The surface this nanobody covers has two textures: loops rich in exposed tyrosines, and helices lined with polar and charged side chains. It belongs to a LysM domain-containing protein from Bacillales.

Target sequence: MNYVVRSGDTLNSIAARFGVSVQELIRVNNVAYPYYIYVGQNLYIPITPTPAPGGDVERRLNRLENRVDALREDFRRLDNRVDRLENRVTRLERATTPTQPPRPRPTATPRPR

Starting nanobody: QVQLVESGGGLVQAGGSLRLSCAASGNIYGVLGMGWYRQTPGSQRELVATILGDDGNFAGNTNYVDSVKGRFTISGDNAKNTVYLQMSSLKPEDTAVYYCNLVRAGYYDSGNYEYWGQGTQVTVSS

Structure prediction before any mutation:
């Protein structure tokens, strides 16, 4: 089927939406290296039936699991970097805060009575 | 981040051969493909050869600029996330700095990401 590239589209997002592989999109459309697409570009989407039973699905699941694990590793690394940057920003904010006292932090809620 | 390390450049006589290597390290998730460019001083980088990939599985389609067809071969070693450029029948006009390039897919709000090596000099003497 034919699809017109919209703002915000990537090869990955189009492939995921239509359930096709990015490699097939590139191959069928002769997308030139380095594989950029642009708004208004016509892409043929090769929607085909799932070809093989069982074994192909298992290999695809293993690949997806490995990709998810790689993404989790990247997220953990990024999260740690954000933590370090937040701590540095907090130190800079305290060093540059005027002489006004900071707002009181909430203390543990006292028990009534 | 992806880091690329090129090797294999040098000086060679016309008619000779060289094999360039480009090893990719770091997060290779979403790699669409790799390629080689070359550049002479005062010129734009010229795409030389490309190989379509899938997360470091470089067994797919290859493409070449006309001036190197039949002389250069791009290939990959999926276990090492490495692509090679086998250069044969070298000519003086192949003299350039050769750059490895890797293209990683984006998912949202961004297109593809390109990563570059530092370059390796190839000099072909007549």
């Amino acid at each position: 089927m034919n699809y017109v590239v919209r703002s915000g589209d990537t090869l990955n997002s189009i492939a995921a939406r239509f359930g096709v592989s990015v490699q097939e999109l590139i191959r069928v459309n002769n997308v030139a290296y380095p594989y950029y697409i642009y708004v208004g570009q016509n892409l043929y989407i090769p929607i085909t039936p799932t070809p093989a039973p069982g074994g192909d699905v298992e290999r695809r699941l293993n690949r997806l699991e490995n990709r998810v694990d790689a993404l989790r590793e990247d997220f953990r690394r990024l999260d740690n970097r954000v933590d370090r940057l937040e701590n540095r920003v907090t130190r800079l904010e305290r060093a540059t805060t005027p002489t006004q006292p900071p707002r009181p932090r909430p203390t543990a809620t006292p028990r009534p009575r | 981040q992806v880091q690329l390390v090129e090797s294999g450049g040098g000086l060679v006589q016309a008619g000779g051969s060289l094999r360039l290597s480009c090893a990719a390290s770091g997060n290779i998730y979403g790699v669409l493909g790799m390629g080689w460019y070359r550049q002479t001083p005062g010129s734009q980088r010229e795409l030389v050869a490309t190989i379509l990939g899938d997360d470091g599985n470089f067994a797919g389609n290859t493409n070449y600029v006309d001036s190197v067809k039949g002389r250069f071969t791009i290939s990959g070693d999926n276990a090492k996330n490495t692509v090679y450029l086998q250069m044969s029948s070298l000519k003086p006009e192949d003299t350039a700095v050769y750059y490895c390039n890797l293209v990683r897919a984006g998912y949202y709000d961004s297109g593809n990401y390109e990563y570059w090596g530092q370059g390796t000099q190839v000099t072909v003497s007549s």

Every structure and binding effect described here is computed rather than measured. Each candidate is built on the best design so far, called the template, and compared with it. Numbering runs sequentially along each chain, without an antibody scheme.

Problem: The binder's Thr50 touches target Tyr33, Val103 lies against target Tyr33, Pro34 and Tyr35, and Gly106 hydrogen-bonds through its backbone to target Thr10 and Asn12. What do T50I, V103I and G106Q do together?

Solution: The candidate is predicted to bind much more weakly, and no reliable bound arrangement emerges. The larger side chains may crowd the interface, though no single substitution can be blamed.

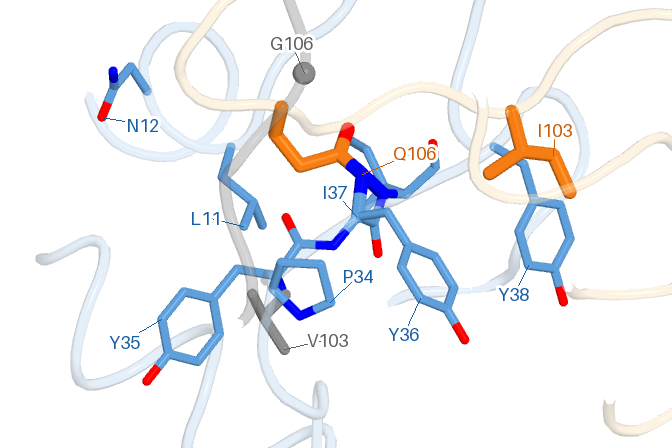
G106Q and V103I, with old side chains gray, new ones orange, and target residues including Asn12, Pro34 and Tyr35 blue. These views use one predicted model apiece and draw its polar contacts as dashes; some don't hold up in repeat predictions, and the text doesn't count them.

Problem: The backbone of binder Gly35 hydrogen-bonds to target Tyr33, while binder Tyr107 rests on target Asn12. How do G35K and Y107L fare?

Solution: This pair is predicted to bind much more weakly, with no dependable placement on the target. Lysine may not fit where glycine sits, or the lost aromatic ring may matter.

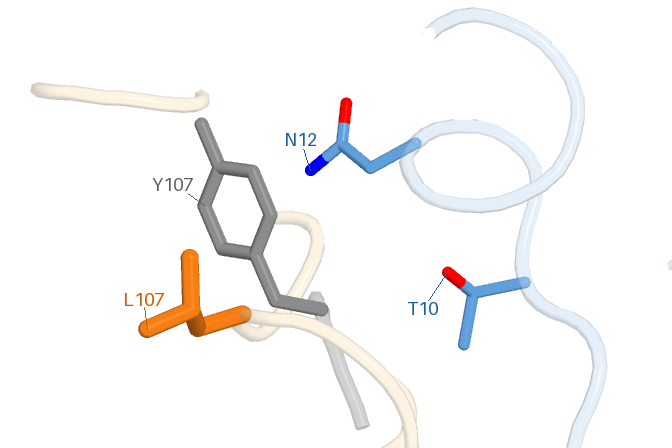
Y107L overlaid on the template's pose, near target Thr10 and Asn12.

Problem: What happens with G106N alone, at the CDR3 glycine whose backbone meets target Thr10 and Asn12?

Solution: The nanobody is predicted to bind much more weakly. Its position is too uncertain for contacts to explain why, so the result speaks only to asparagine in this template.

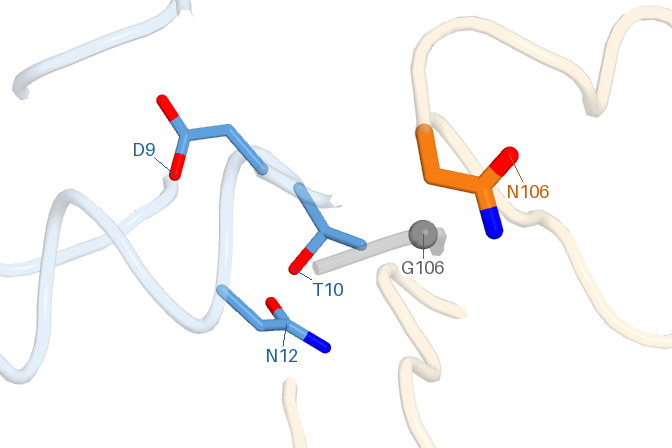
G106N beside target Asp9, Thr10 and Asn12.

Problem: Leu102, in the binder's CDR3, only grazes target Tyr33. What does L102Y change?

Solution: Predicted binding is much weaker, and no trustworthy complex forms in the model. The bulkier ring might disturb the shape of CDR3.

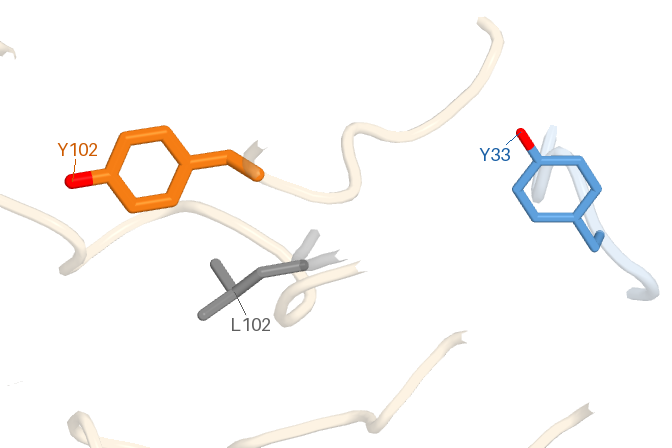
L102Y with target Tyr33.

Problem: Asp55, in the binder's CDR2, forms a salt bridge with target Arg67. What follows from lengthening it with D55E?

Solution: The candidate is predicted to bind about as tightly, so the template stays. Glutamate leans against target Arg63 in place of the bridge, and binder Tyr107 leaves target Asn12. That particular bridge appears dispensable.

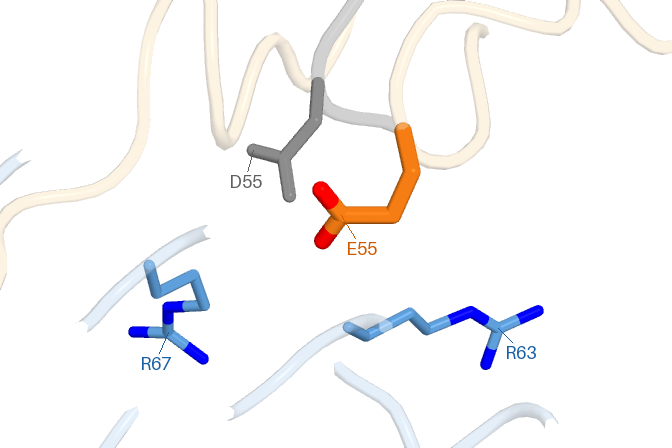
D55E with target Arg63 and Arg67.

Problem: Nearby, binder Gly53 makes a backbone hydrogen bond to target Gln23. How does G53S compare?

Solution: It is predicted to bind more tightly and becomes the template. Serine keeps the same bond, so contacts do not explain the gain; perhaps it steadies CDR2, being less flexible than glycine.

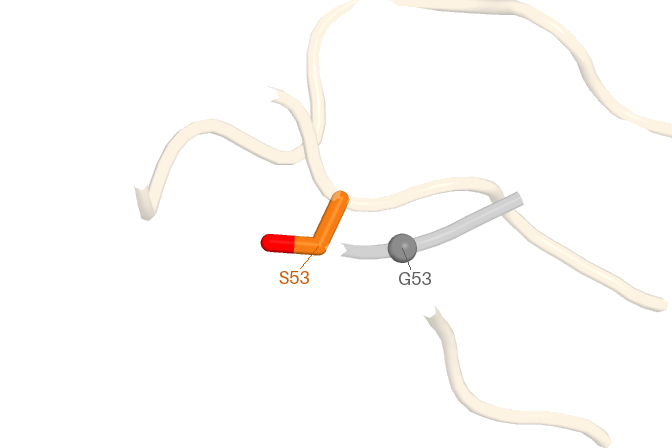
G53S, with no target residue near enough to draw.

Problem: Binder Arg104 hydrogen-bonds to the target's Ala70 backbone, touches its Glu73 and pairs with its Asp74, close to its positively charged Arg77. Binder Asn112 bonds to the backbone of target Pro34 and Tyr35 and touches Tyr36. What comes of R104Y with N112T?

Solution: The pair is predicted to bind more tightly, and both carry forward. Tyr104 hydrogen-bonds to target Ala70 and Asp74 and lies against Arg77, while Thr112 keeps only the Tyr36 contact. Binder Gly30 and Ala105 gain contacts with target Asn12 as Gly106 loses its own. Relief of charge repulsion is plausible, but neither substitution is tested alone.

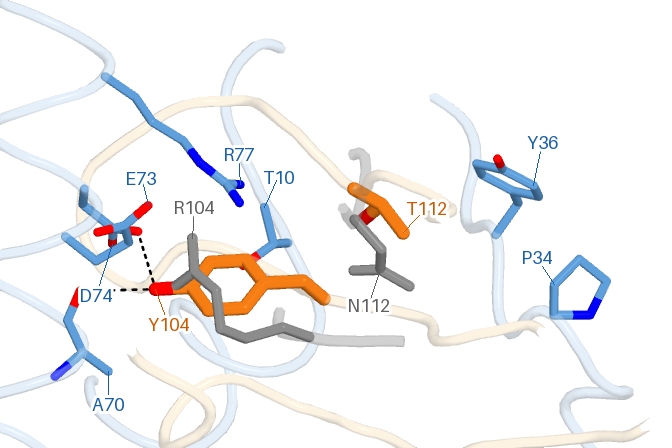
R104Y and N112T amid target Pro34, Tyr36, Ala70, Asp74 and Arg77.

Problem: Binder Tyr29 covers target Asn66 and Asp69, Thr50 meets target Tyr33, and Tyr108 touches target Leu78 while its backbone bonds to Asp74. What about Y29K, T50N and Y108S?

Solution: Together they are predicted to bind more weakly. Lys29 retains target Asp69 and Asn50 retains Tyr33, but Ser108 scarcely reaches the target, and binder Gly30 loses its bond to Asn12. Removing two aromatic rings probably costs useful packing.

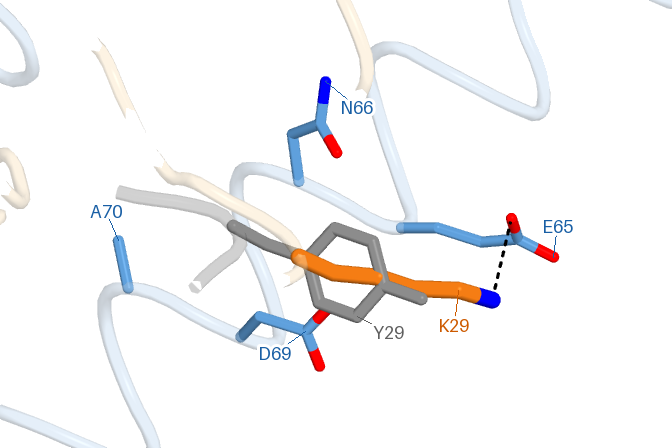
Y29K facing target Glu65, Asn66, Asp69 and Ala70.

Problem: Binder Leu52 sits against target Gln23, Ile26 and Tyr35, the Gly106 backbone bonds to target Thr10, and Thr112 touches target Tyr36. What is the effect of L52G, G106N and T112R?

Solution: This candidate is predicted to bind more tightly and is the new template. Asn106 keeps the Thr10 bond, touches target Asp74 and hydrogen-bonds to Arg77. Arg112 bonds to the target's Pro34 backbone while staying against Tyr36. Gly52 makes little contact, but binder Leu32 and Asp54 gain hydrogen bonds to target Gln23 and Ser21, respectively, as a few bonds to the target helix disappear. Since G106N alone hurt the starting design, its effect seems to depend on the surrounding substitutions.

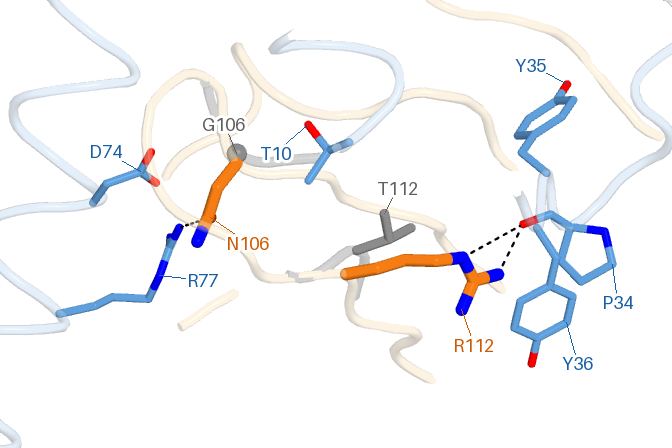
G106N and T112R with target Thr10, Pro34, Tyr36, Asp74 and Arg77.

Problem: Asp109, in the binder's CDR3, lightly brushes target Gly8 and Thr10. Where does D109Y lead?

Solution: The candidate is predicted to bind much more weakly. Tyrosine reaches target Leu78, but the nanobody shifts, losing contacts at target Asp69, Gln23 and Tyr35. The new contact apparently comes at the expense of the wider fit.

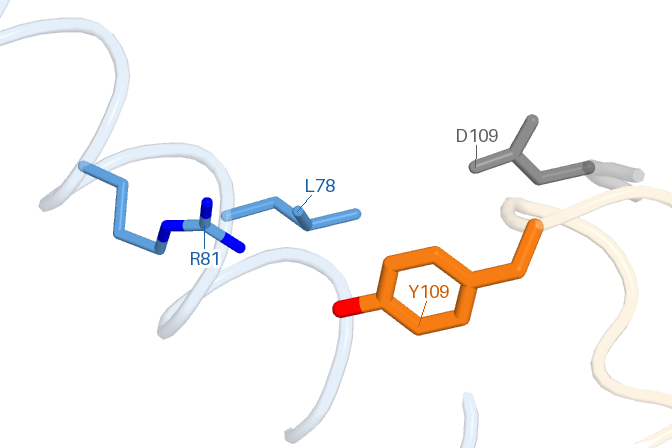
D109Y near target Leu78 and Arg81, with the old binder overlaid on the new pose.

Problem: Binder Tyr104 now only skims target Asp74 and Arg77. How does Y104D perform?

Solution: Much weaker binding is predicted, without a credible docked structure. Aspartate could be repelled by Asp74, much as arginine may have been by Arg77, suggesting that this mixed patch suits a neutral residue.

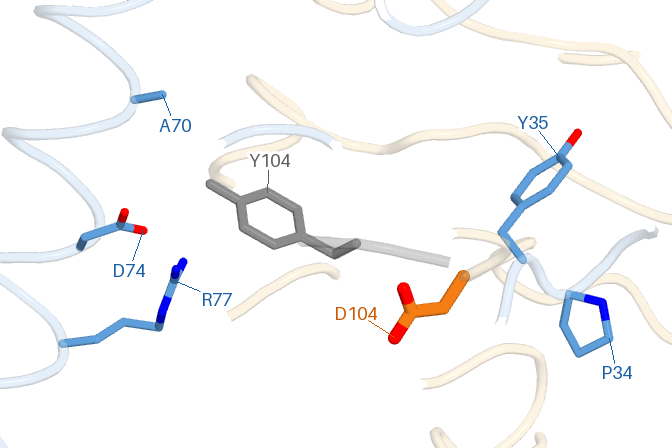
Y104D overlaid on the template's pose, near target Ala70, Asp74 and Arg77.

Problem: Binder Ser110 rests against target Gly8. Does S110T make a difference?

Solution: Predicted binding is essentially unchanged, and the template keeps serine. Threonine makes the same contact, so its extra methyl group seems to add little.

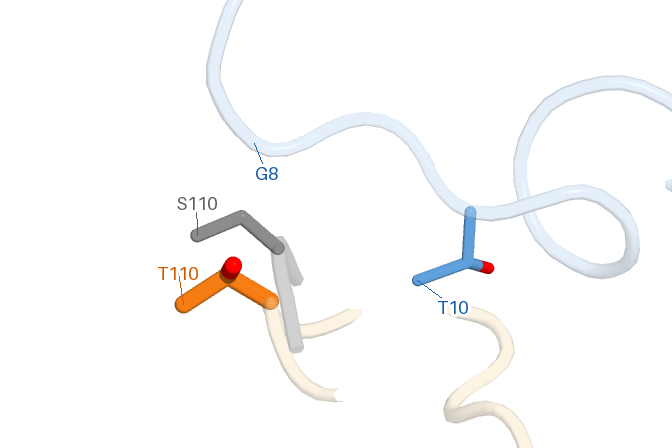
S110T beside target Gly8 and Thr10.

Problem: Gly30, in the binder's CDR1, hydrogen-bonds through its backbone to target Asn12. What does G30R bring?

Solution: It is predicted to bind much more weakly. Arginine forms a salt bridge with target Asp74 but approaches Arg77. The Asn12 bond and contacts at target Leu11, Ser21 and Asp69 vanish, although binder Tyr113 gains some. Bulk and repulsion likely outweigh the bridge.

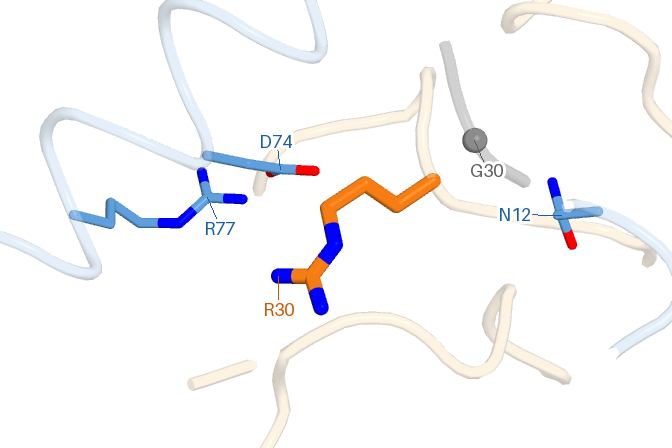
G30R with target Asn12, Asp74 and Arg77.

Problem: Binder Leu102 still makes only glancing contact with target Tyr33. How does L102Y behave in the current template?

Solution: Once again the candidate is predicted to bind much more weakly and cannot be placed reliably. The same result in two backgrounds suggests that tyrosine fits this position poorly.

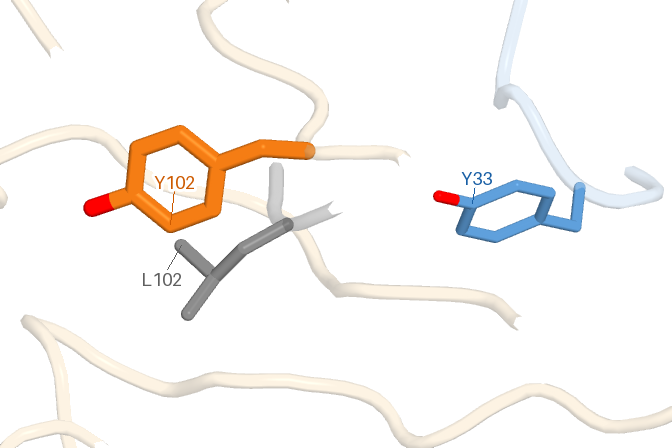
L102Y next to target Tyr33.

Problem: The binder's Gly33, in CDR1, is just within reach of target Tyr33 and Tyr35. What results from G33P?

Solution: The modelled binding is much weaker, with no convincing bound position. Proline restricts the backbone and may forbid a shape that glycine allows.

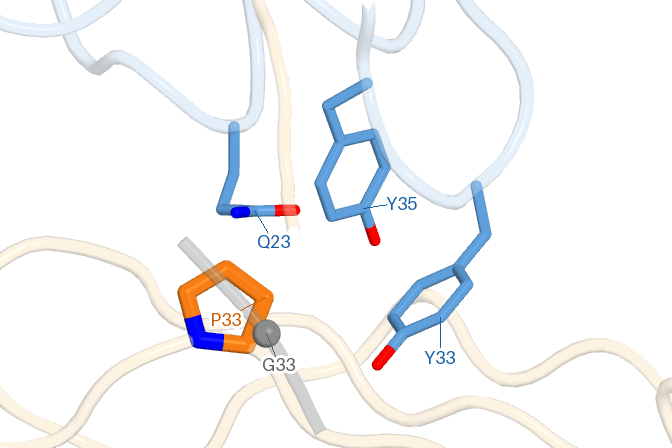
G33P overlaid on the template's pose, near target Gln23, Tyr33 and Tyr35.

Problem: Binder Tyr107 now nestles among target Asn12, Ala16, Arg67 and Ala70, with a backbone bond to Asp74. What happens with Y107D?

Solution: This candidate is predicted to bind much more weakly. Aspartate trades those contacts for a salt bridge to target Arg67, and binder Asp54 gains another to Arg63, while packing at target Leu11, Ser21 and Asp69 is lost. Charge pairing seems a poor replacement for the ring's broad contact.

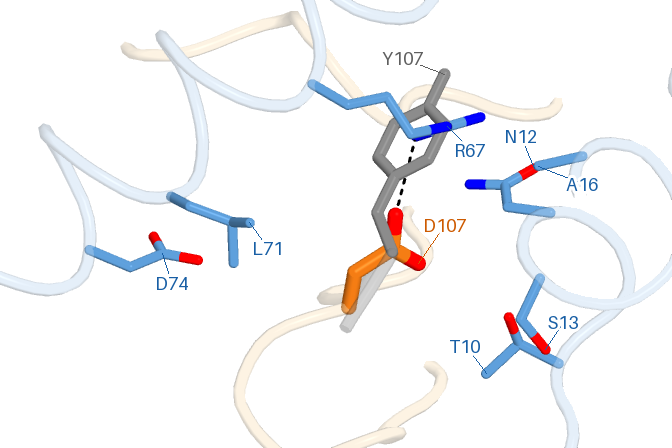
Y107D among target Asn12, Ala16, Arg67 and Asp74.

The best design overall carries L52G, G53S, R104Y, G106N and N112R, the last by way of threonine. It is predicted to bind much more tightly than the starting nanobody, with moderate confidence in the modelled interface.

Final sequence: QVQLVESGGGLVQAGGSLRLSCAASGNIYGVLGMGWYRQTPGSQRELVATIGSDDGNFAGNTNYVDSVKGRFTISGDNAKNTVYLQMSSLKPEDTAVYYCNLVYANYYDSGRYEYWGQGTQVTVSS

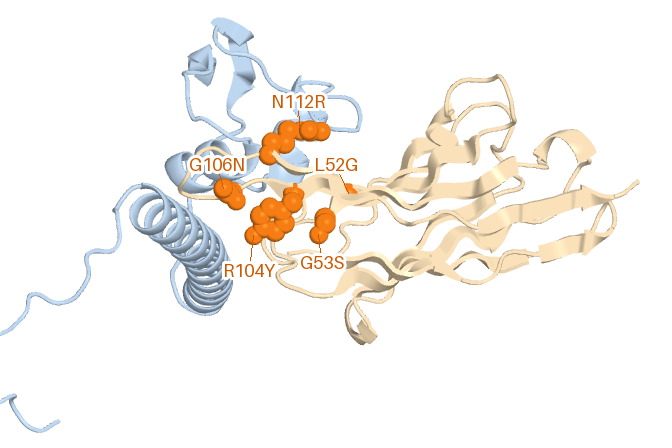
The final complex, with the target pale blue, the binder pale orange and side chains that differ from the start as orange spheres.

The predictions favor a binder that surrounds target Tyr33, here using Tyr37, Leu47, Thr50, Asn101, Val103 and the Gly35 backbone. Beside it, the binder's long, polar Arg112 and Glu114 hold target Pro34 and Tyr36, and its hydrophobic Leu32 covers target Leu11, Val22 and Tyr35. Small polar residues, binder Ser53 and Asp54, suit target Gln23 and Ser21.

Along the charged helix, the models prefer tyrosines at binder positions 29, 104, 107 and 108, with the clearest evidence at 104 and 107. Binder Asn106 adds hydrogen bonding there, but is supported only alongside the other retained substitutions.

The predictions also favor keeping glycine at binder positions 30 and 33, and probably 35. They argue against tyrosine at 102 or 109, aspartate at 104 or 107, and new salt bridges that come at the cost of broad packing or backbone hydrogen bonds.